# Mutating a minibinder against regulator of ribonuclease activity B

The target is regulator of ribonuclease activity B from Gammaproteobacteria.

Target sequence: MYDLTALRQQTDEIIDNLLKDGSDPEALHIIEHHIAHHDFDKLEKLVVDAYKLGYEISEAEEIEDDQGNVLFVCDIVSEVKLNGDIITAQQQELLPLIEKAAAEYEGWGTYFEDPNAEEDEYGDDGEFFDDEDEADFNNAKVH

Starting minibinder: RNIRYVYHYPNSKNISEEARLNLIKRRLRRYIRRLLRAAGESDIDEAEVERMAREALERYKEMMAARQ

Here is the predicted structure of the unmutated complex.
Amino acid sequence: MYDLTALRQQTDEIIDNLLKDGSDPEALHIIEHHIAHHDFDKLEKLVVDAYKLGYEISEAEEIEDDQGNVLFVCDIVSEVKLNGDIITAQQQELLPLIEKAAAEYEGWGTYFEDPNAEEDEYGDDGEFFDDEDEADFNNAKVH
Amino acid sequence: RNIRYVYHYPNSKNISEEARLNLIKRRLRRYIRRLLRAAGESDIDEAEVERMAREALERYKEMMAARQ
Repeated sequence: MYDLTALRQQTDEIIDNLLKDGSDPEALHIIEHHIAHHDFDKLEKLVVDAYKLGYEISEAEEIEDDQGNVLFVCDIVSEVKLNGDIITAQQQELLPLIEKAAAEYEGWGTYFEDPNAEEDEYGDDGEFFDDEDEADFNNAKVH
Repeated sequence: RNIRYVYHYPNSKNISEEARLNLIKRRLRRYIRRLLRAAGESDIDEAEVERMAREALERYKEMMAARQ
């Protein structure tokens, strides 16, 4: 079971923030849906179905989960506009397949080249609230 | 290039933070190679890919720490 209404709200918030940060809504973005499963054969069948739908499939990775068990992870990838209708439609298409395979949907991710990141990178416009009122605070903490 | 990885997921608790960061770094390397190929570079310098991925991963870690 998955809550498509909650997923849509999360997607809309993410996209709104990226657009406010300067993402171009007309540009294609790499959208990666992250999938995990403890059973490699079930993961493989799932990603074959996603491939038939037109997605790019990443190489599966083997990691350990929090309990020391083997967990296989894979990304289902597309290049589409950063658009809530498109990404939600992808989730509506993929989540039934994910649920049938008893896989876990780990969310989705993307990449952003922030044109303003250098200005924010060090935060040094800011003599704002330099809390050196405690004059000892770097040197004292070394002790 | 100031690449930011933006990842939104339901709170999965099955993966350690170390494993998650390793996955993010692998995704960053894949994305960086794609960018370099799209820019016409036929000879991908893997040391540069690794450096760019490390810088992007540190930025992701700083962003996540600031949000806590």

Nothing here rests on binding measurements: every structure and outcome is a computed prediction.

## Arg1Tyr + Arg30Asn

Our model estimated that Arg1Tyr + Arg30Asn diminished binding relative to the starting design. At the binder's N-terminus, tyrosine rested against the target's Glu113 as arginine had. In the binder's first helix, Arg30 had formed salt bridges with the target's Glu32 and Asp75, whereas the shorter, neutral asparagine made no lasting contact. Losing that charge pairing was the likelier cause.

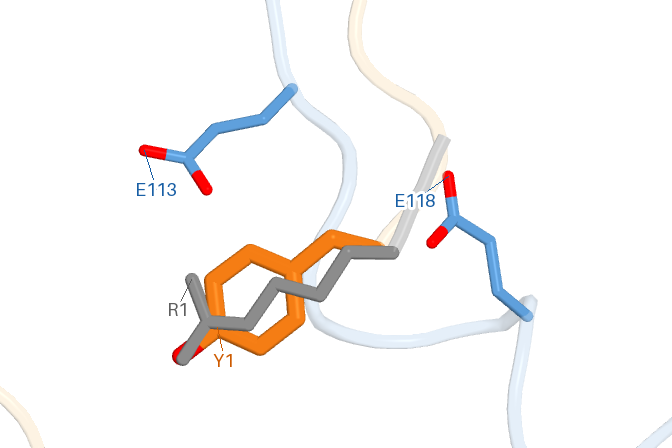
Arg1Tyr near the target's Glu113 and Glu118, with the old side chain gray, the new one orange and target residues blue. Here and below, any dashes link polar atoms that lie close in one sampled model; the text counts only contacts that most of the models share.

## Arg1Lys + Tyr31Trp

Following Arg1Lys + Tyr31Trp, the binder was predicted to bind more weakly than the starting design. Lysine let go of the target's Glu113, while tryptophan in the first helix kept tyrosine's contacts with the target's Ile30 and Tyr111. The binder also shifted, and its Ser16 lost a backbone hydrogen bond to the target's Asp66. The larger ring may have fitted poorly, but neither mutation was tested alone.

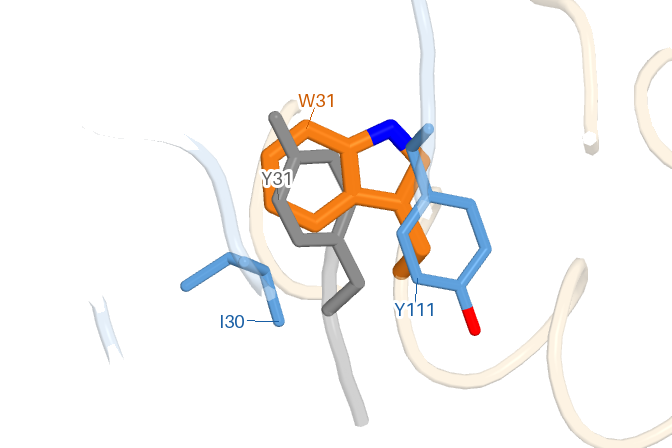
Tyr31Trp with the target's Ile30 and Tyr111.

## Pro10Ala + Lys13Pro + Met63Glu

With Pro10Ala + Lys13Pro + Met63Glu, predicted affinity was roughly maintained. Binder loop residues 10 and 13 had only grazed the target. Alanine, which has the backbone NH that proline lacks, now made a backbone hydrogen bond with the target's Glu106, and Pro13 leaned on the same residue. The binder's Asn11 gained a hydrogen bond to the target's Glu104, but its Tyr7 lost one to the Glu106 backbone, so gains and losses may have cancelled. Position 63, in the second helix, stayed clear of the target.

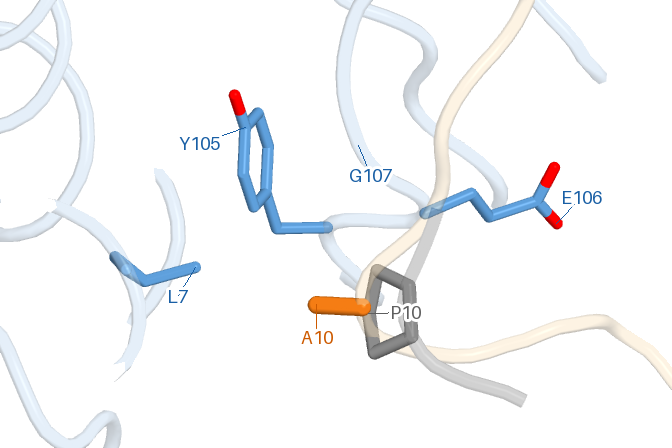
Pro10Ala with the target's Leu7, Tyr105, Glu106 and Gly107.

## Tyr9Val + Leu23His

The model estimated that Tyr9Val + Leu23His greatly diminished binding. In the binder's loop, valine only brushed the target's Glu106, which tyrosine had lain against. In the first helix, Leu23 had contacted the target's Glu61, Ile63 and Val73, and histidine lost touch with Ile63. A polar ring plausibly suited this largely aliphatic patch less well than leucine.

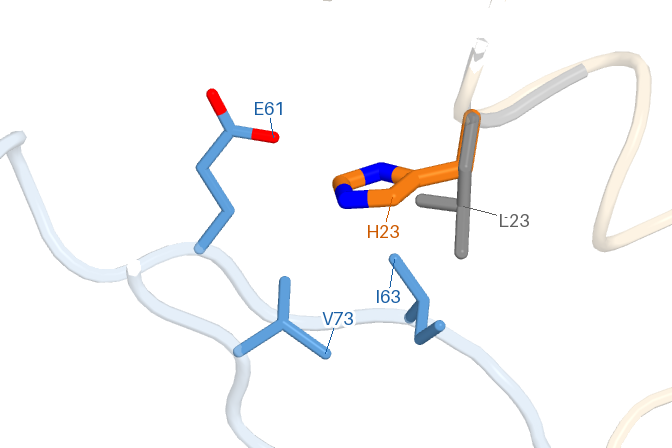
Leu23His with the target's Glu61, Ile63 and Val73, the old binder overlaid on the new pose.

## Tyr7Phe + Pro10Leu + Arg26Glu

After Tyr7Phe + Pro10Leu + Arg26Glu, the binder was expected to bind about as strongly as before. In the loop, phenylalanine stayed against the target's His34 and Trp108 but had no hydroxyl to bond with the Glu106 backbone. Leu10 made its own backbone hydrogen bond to Glu106 and touched the target's Leu7 and Tyr105. In the first helix, Arg26Glu replaced a salt bridge to the target's Glu61 with neighbouring like charges. The new leucine contacts may have offset these losses.

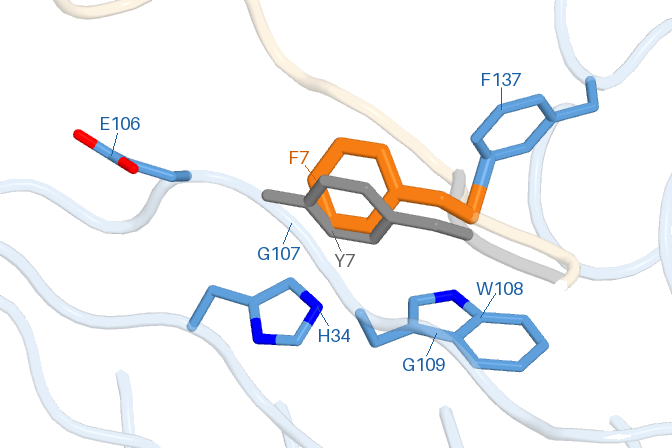
Tyr7Phe with the target's His34, Glu106, Gly107, Trp108, Gly109 and Phe137.

## His8Ala + Asn14Leu

For His8Ala + Asn14Leu, predicted affinity improved, and this variant became the best design so far. Both mutations lay in the binder's loop. Ala8 kept the backbone hydrogen bond to the target's Trp108 and nestled against that residue, where histidine had touched the target's Ile14. Leu14 kept the backbone hydrogen bond to the target's Asp66 and added contacts with its Leu71 and Glu104.

The binder settled differently, bringing its Tyr5, Tyr7 and Ile15 against the target's Gly109, Gly107 and Glu106, respectively, while its Ser16 lost the bond to Asp66. Added nonpolar packing could explain the gain, though the mutations' shares could not be separated.

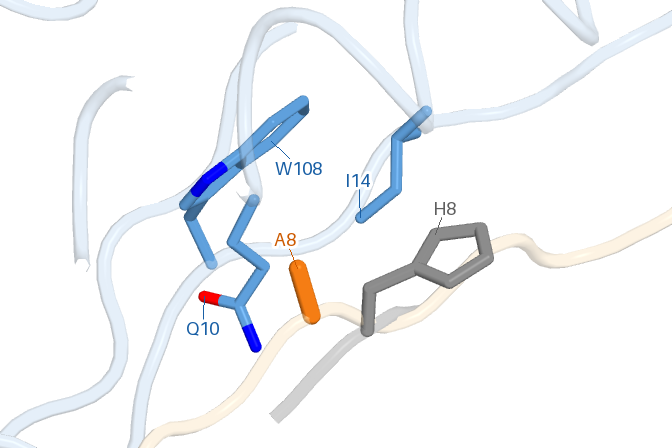
His8Ala with the target's Gln10, Ile14 and Trp108.

## Leu14Met + Tyr31Trp

Our model estimated that Leu14Met + Tyr31Trp diminished binding compared with the new best design. Methionine preserved the loop leucine's contacts and also reached the target's His38. The binder's Tyr31 had touched the target's Ile30 and Tyr111 and, in this design, hydrogen bonded to its Glu113; tryptophan retained only Tyr111. Both variants carrying Trp31 had now fared worse, suggesting that tyrosine fitted better.

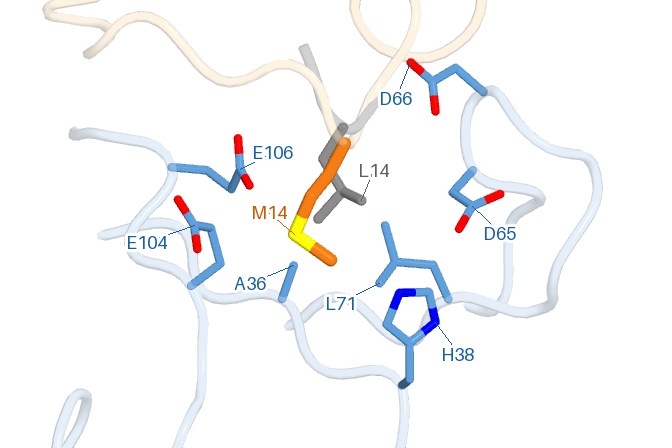
Leu14Met with the target's Ala36, His38, Asp65, Asp66, Leu71, Glu104 and Glu106.

## Arg1Met + Tyr9Pro + Ala38Tyr

Following Arg1Met + Tyr9Pro + Ala38Tyr, the binder was predicted to bind more strongly, and all three mutations were carried forward in the best design so far. None of the new residues held a stable contact. Arg1 had touched the target's Asp120, Tyr9 had only skimmed the surface, and position 38 in the first helix had already been free of contacts.

The binder's Tyr7 took over from Tyr5 against the target's Gly109, and its Ala8 lost its hold on the target's Trp108. These contacts did not explain the gain. Proline may have stiffened the loop in a useful shape.

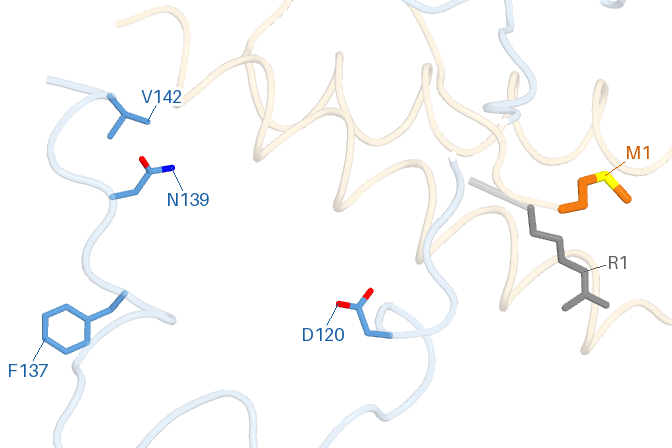
Arg1Met with the target's Asp120, Phe137, Asn139 and Val142.

## Tyr5Phe + Tyr7Phe + Ser16Pro

With Tyr5Phe + Tyr7Phe + Ser16Pro, predicted affinity worsened sharply against the updated best design. Phe5, on the binder's strand, stayed beside the target's Tyr111 but lost the hydrogen bond to its His34. Phe7 lost the bond to the target's Glu106 backbone and only grazed the surface that tyrosine had covered.

The binder's Arg20 also lost its salt bridge to Glu106, and its Arg27 a hydrogen bond to His34. In the loop, Pro16 met the target's Asp65 and Asp66, where serine had no stable contact. Removing the tyrosine hydroxyls probably loosened a shared polar network.

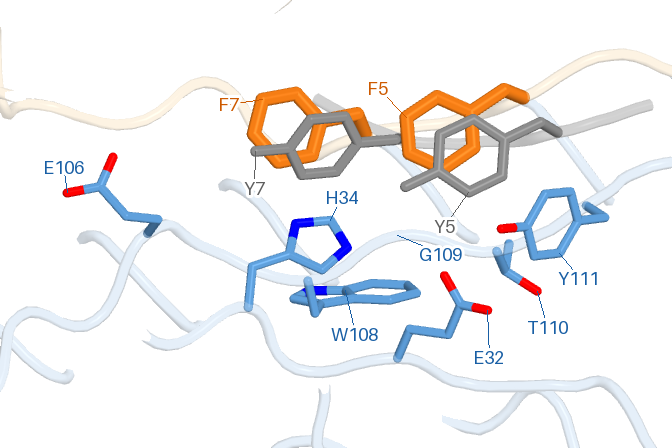
Tyr7Phe and Tyr5Phe with the target's Glu32, His34, Glu106, Trp108, Gly109, Thr110 and Tyr111.

## Ile3Val + Tyr7Phe + Ser16Pro

The model estimated that Ile3Val + Tyr7Phe + Ser16Pro diminished binding. On the binder's strand, valine was as marginal to the target's Tyr111 and Phe112 as isoleucine, and Pro16 again met the target's Asp65 and Asp66. Phe7 kept the target's His34 and Trp108 but lost Glu106, Gly107 and Gly109, along with the hydrogen bond. The binder's Arg20 salt bridge disappeared again, suggesting that the Tyr7 hydroxyl helped organize this region.

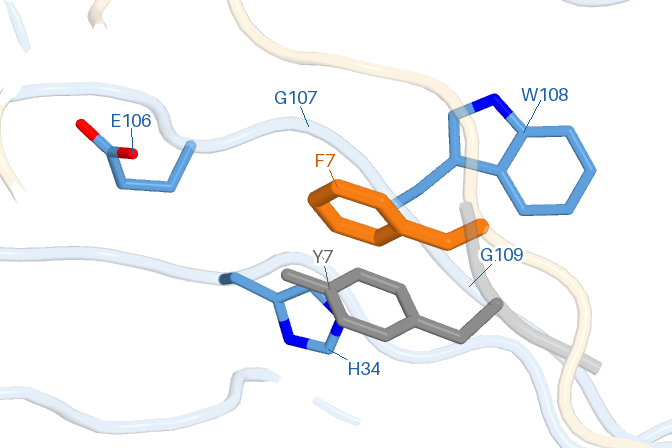
Tyr7Phe with the target's His34, Glu106, Gly107, Trp108 and Gly109.

## Ile3Val + Ser16Pro + Ala39Glu

After Ile3Val + Ser16Pro + Ala39Glu, the binder was expected to bind about as strongly as the best design so far. Val3 and Pro16 behaved as in the previous variant, and position 39 in the first helix engaged the target as neither alanine nor glutamate. Because Tyr7 was intact here, the comparison pointed to Tyr7Phe as the cause of the previous loss.

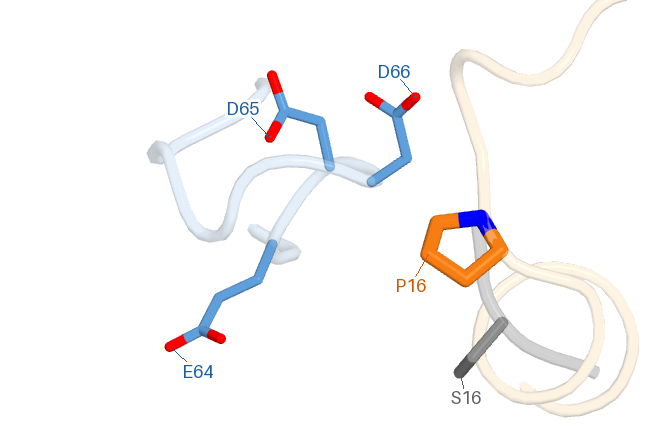
Ser16Pro with the target's Glu64, Asp65 and Asp66.

## Arg4Thr + Arg26Lys

For Arg4Thr + Arg26Lys, predicted affinity was essentially maintained. Threonine gave up arginine's salt bridges to the target's Asp21 and Asp114 but kept the backbone hydrogen bond and packing with its Phe112. Lys26 preserved the salt bridge to the target's Glu61. At position 4, backbone pairing apparently mattered more than charge, and threonine is well suited to strands.

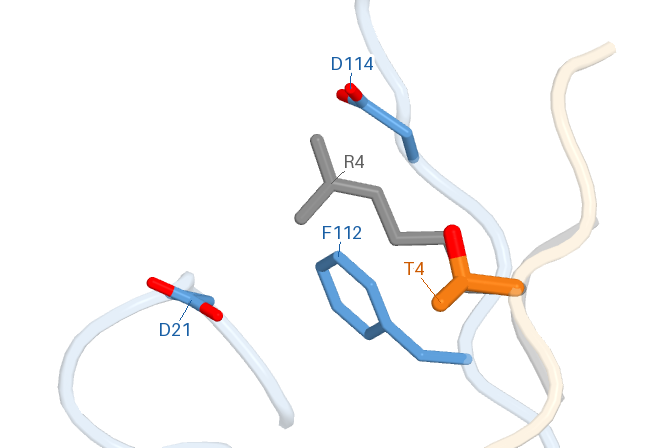
Arg4Thr with the target's Asp21, Phe112 and Asp114.

## Tyr5Phe + Ala39Glu

Our model estimated that Tyr5Phe + Ala39Glu diminished binding. Phe5 lay against the target's Gly109 and Tyr111 but could not hydrogen bond to its His34. Glu39 again stayed off the target and had been tolerated earlier, so the missing hydroxyl was the probable cause.

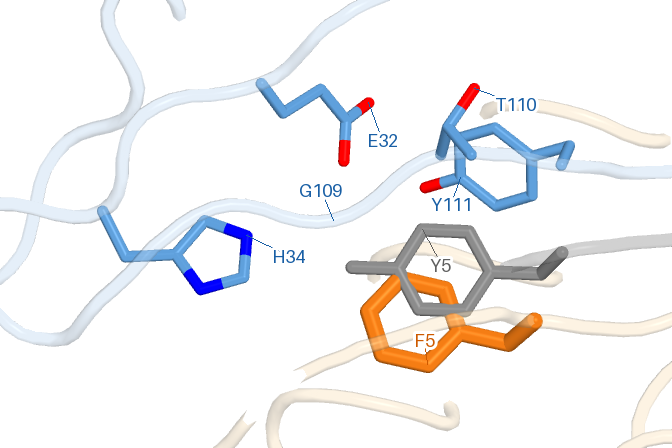
Tyr5Phe with the target's Glu32, His34, Gly109, Thr110 and Tyr111.

## Ile3Lys + Leu28Ser

Following Ile3Lys + Leu28Ser, the binder was predicted to bind far more weakly. Lys3 reached the target's Glu113, whereas isoleucine had hardly engaged the target. In the first helix, small, polar serine lost Leu28's contact with the target's Tyr111. The binder moved, and its Tyr7 came away from the target's Gly107, Trp108 and Gly109. Either lost hydrophobic side chain may have helped hold the binder's strand in place.

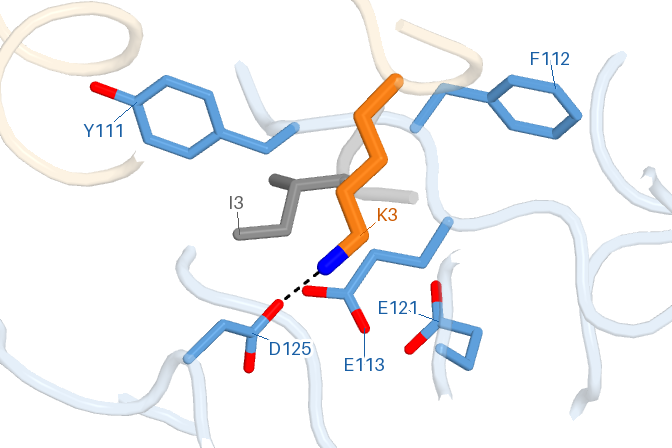
Ile3Lys with the target's Tyr111, Phe112, Glu113, Glu121 and Asp125.

## Pro10Ala + Leu23Gln + Arg34His

With Pro10Ala + Leu23Gln + Arg34His, predicted affinity worsened. Ala10 kept proline's contact with the target's Glu106, added a backbone hydrogen bond to it and touched its Tyr105. In the first helix, Gln23 only brushed the target's Ile63 and Val73, which leucine had covered. His34 in the binder lacked arginine's salt bridges to the target's Glu56 and Glu79 and scarcely reached its Ile30. These helix losses probably outweighed the loop's gains.

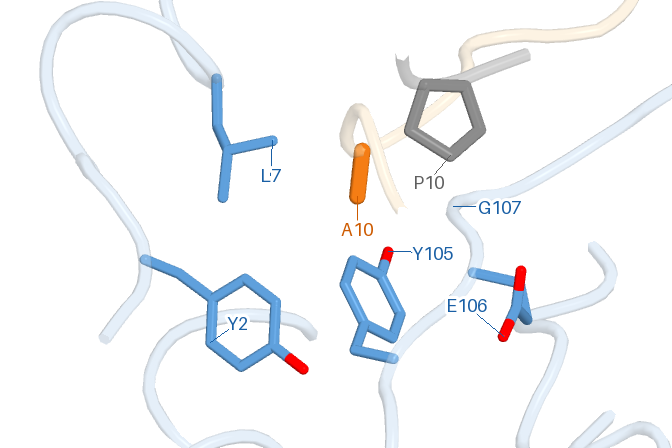
Pro10Ala with the target's Tyr2, Leu7, Tyr105, Glu106 and Gly107, the old binder overlaid on the new pose.

## Arg4Thr + Tyr5Phe

The model estimated that Arg4Thr + Tyr5Phe greatly diminished binding. Thr4 again paired with the target's Phe112 without arginine's salt bridges, and Phe5 touched the target's His34 without hydrogen bonding to it. The binder was displaced, pulling its Tyr7 off the target's Gly107 to Gly109. Arg4Thr had been tolerated alongside Tyr5, so the salt bridges may have mattered more once the neighbouring hydroxyl was gone.

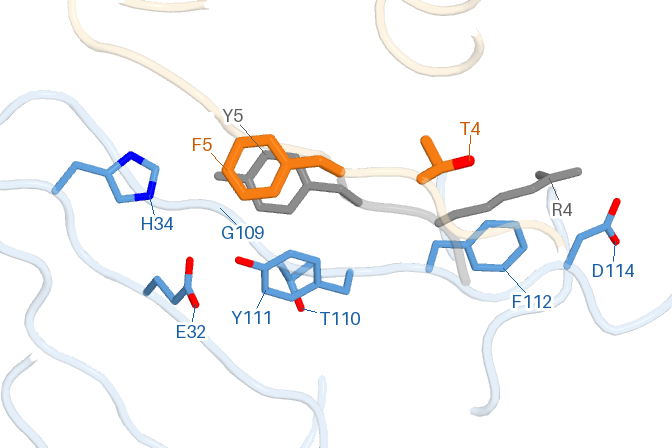
Tyr5Phe and Arg4Thr with the target's Glu32, His34, Gly109, Thr110, Tyr111, Phe112 and Asp114.

## Tyr38Ala + Ala39Glu

After Tyr38Ala + Ala39Glu, the binder was expected to bind about as strongly as before. Neither helix position made a lasting target contact, before or after. Restoring Ala38 at no clear cost suggested that Ala38Tyr had contributed little to the earlier improvement.

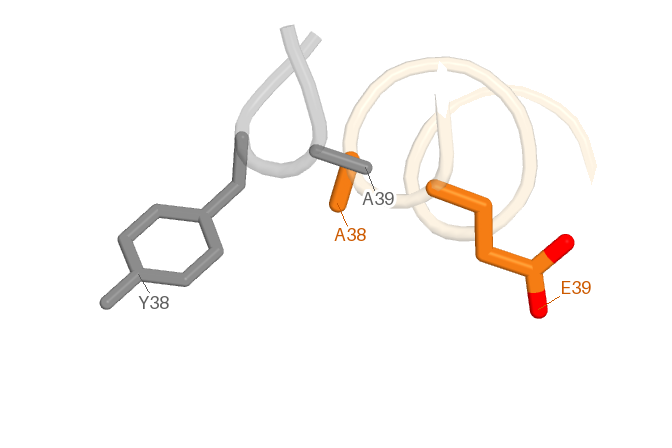
Tyr38Ala and Ala39Glu, with no target residue near enough to draw.

## Tyr7Phe + Glu17Arg

For Tyr7Phe + Glu17Arg, predicted affinity worsened. Phe7 still touched the target's His34, Glu106 and Trp108 but lost Gly107, Gly109 and the bond to the Glu106 backbone. Position 17, in the first helix, stayed off the target with either charge. New hydrogen bonds from the binder's Ala8 and Ser12 to the target's Trp108 and Glu106, respectively, apparently did not compensate for the hydroxyl.

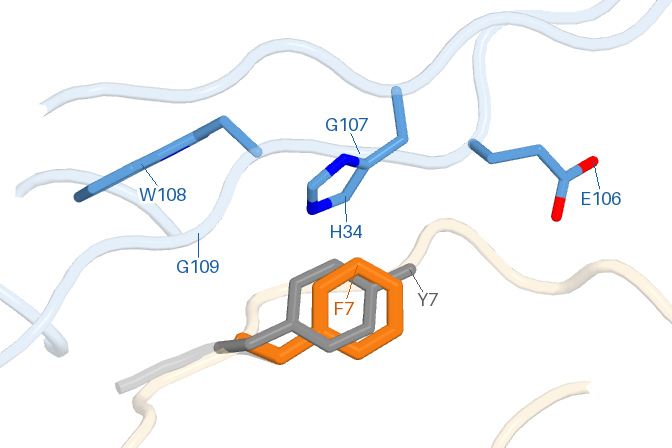
Tyr7Phe with the target's His34, Glu106, Gly107, Trp108 and Gly109.

## The final design

The best design overall carried Arg1Met + His8Ala + Tyr9Pro + Asn14Leu + Ala38Tyr. It was predicted to bind far more strongly than the starting design, with a confidently modelled interface.

Final sequence: MNIRYVYAPPNSKLISEEARLNLIKRRLRRYIRRLLRYAGESDIDEAEVERMAREALERYKEMMAARQ

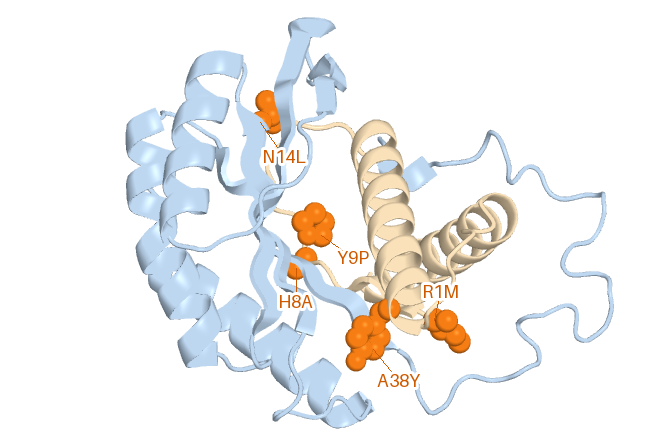
The final complex, with the target pale blue, the binder pale orange and side chains that differ from the start as orange spheres.

## What this target wants from a binder

The predictions favored a binder whose residues 2, 4 and 6 paired with the backbone of the target's Asp114, Phe112 and Thr110. They favored tyrosine at binder positions 5 and 7, bonding to the target's His34 and Glu106 backbone, respectively. Every variant with Phe5 fared worse, and Phe7 broke even only in the earlier background, where Leu10 also bonded to Glu106.

Aliphatic side chains suited binder positions 14, 15 and 23, over the target's Ile63, Leu71 and Val73, as did Leu28 and Tyr31 around the target's Tyr111. Binder arginines 20, 27, 30 and 34 met the target's acidic residues, although only 30 and 34 were mutated, and never alone. Ala8 and Pro9 accompanied the predicted gains, while positions 16, 26, 38 and 39 tolerated change.

The predictions argued against removing the hydroxyls at binder positions 5 and 7, placing polar residues at 23 or 28, enlarging Tyr31 to tryptophan, or giving up the positive charge at 30 or 34.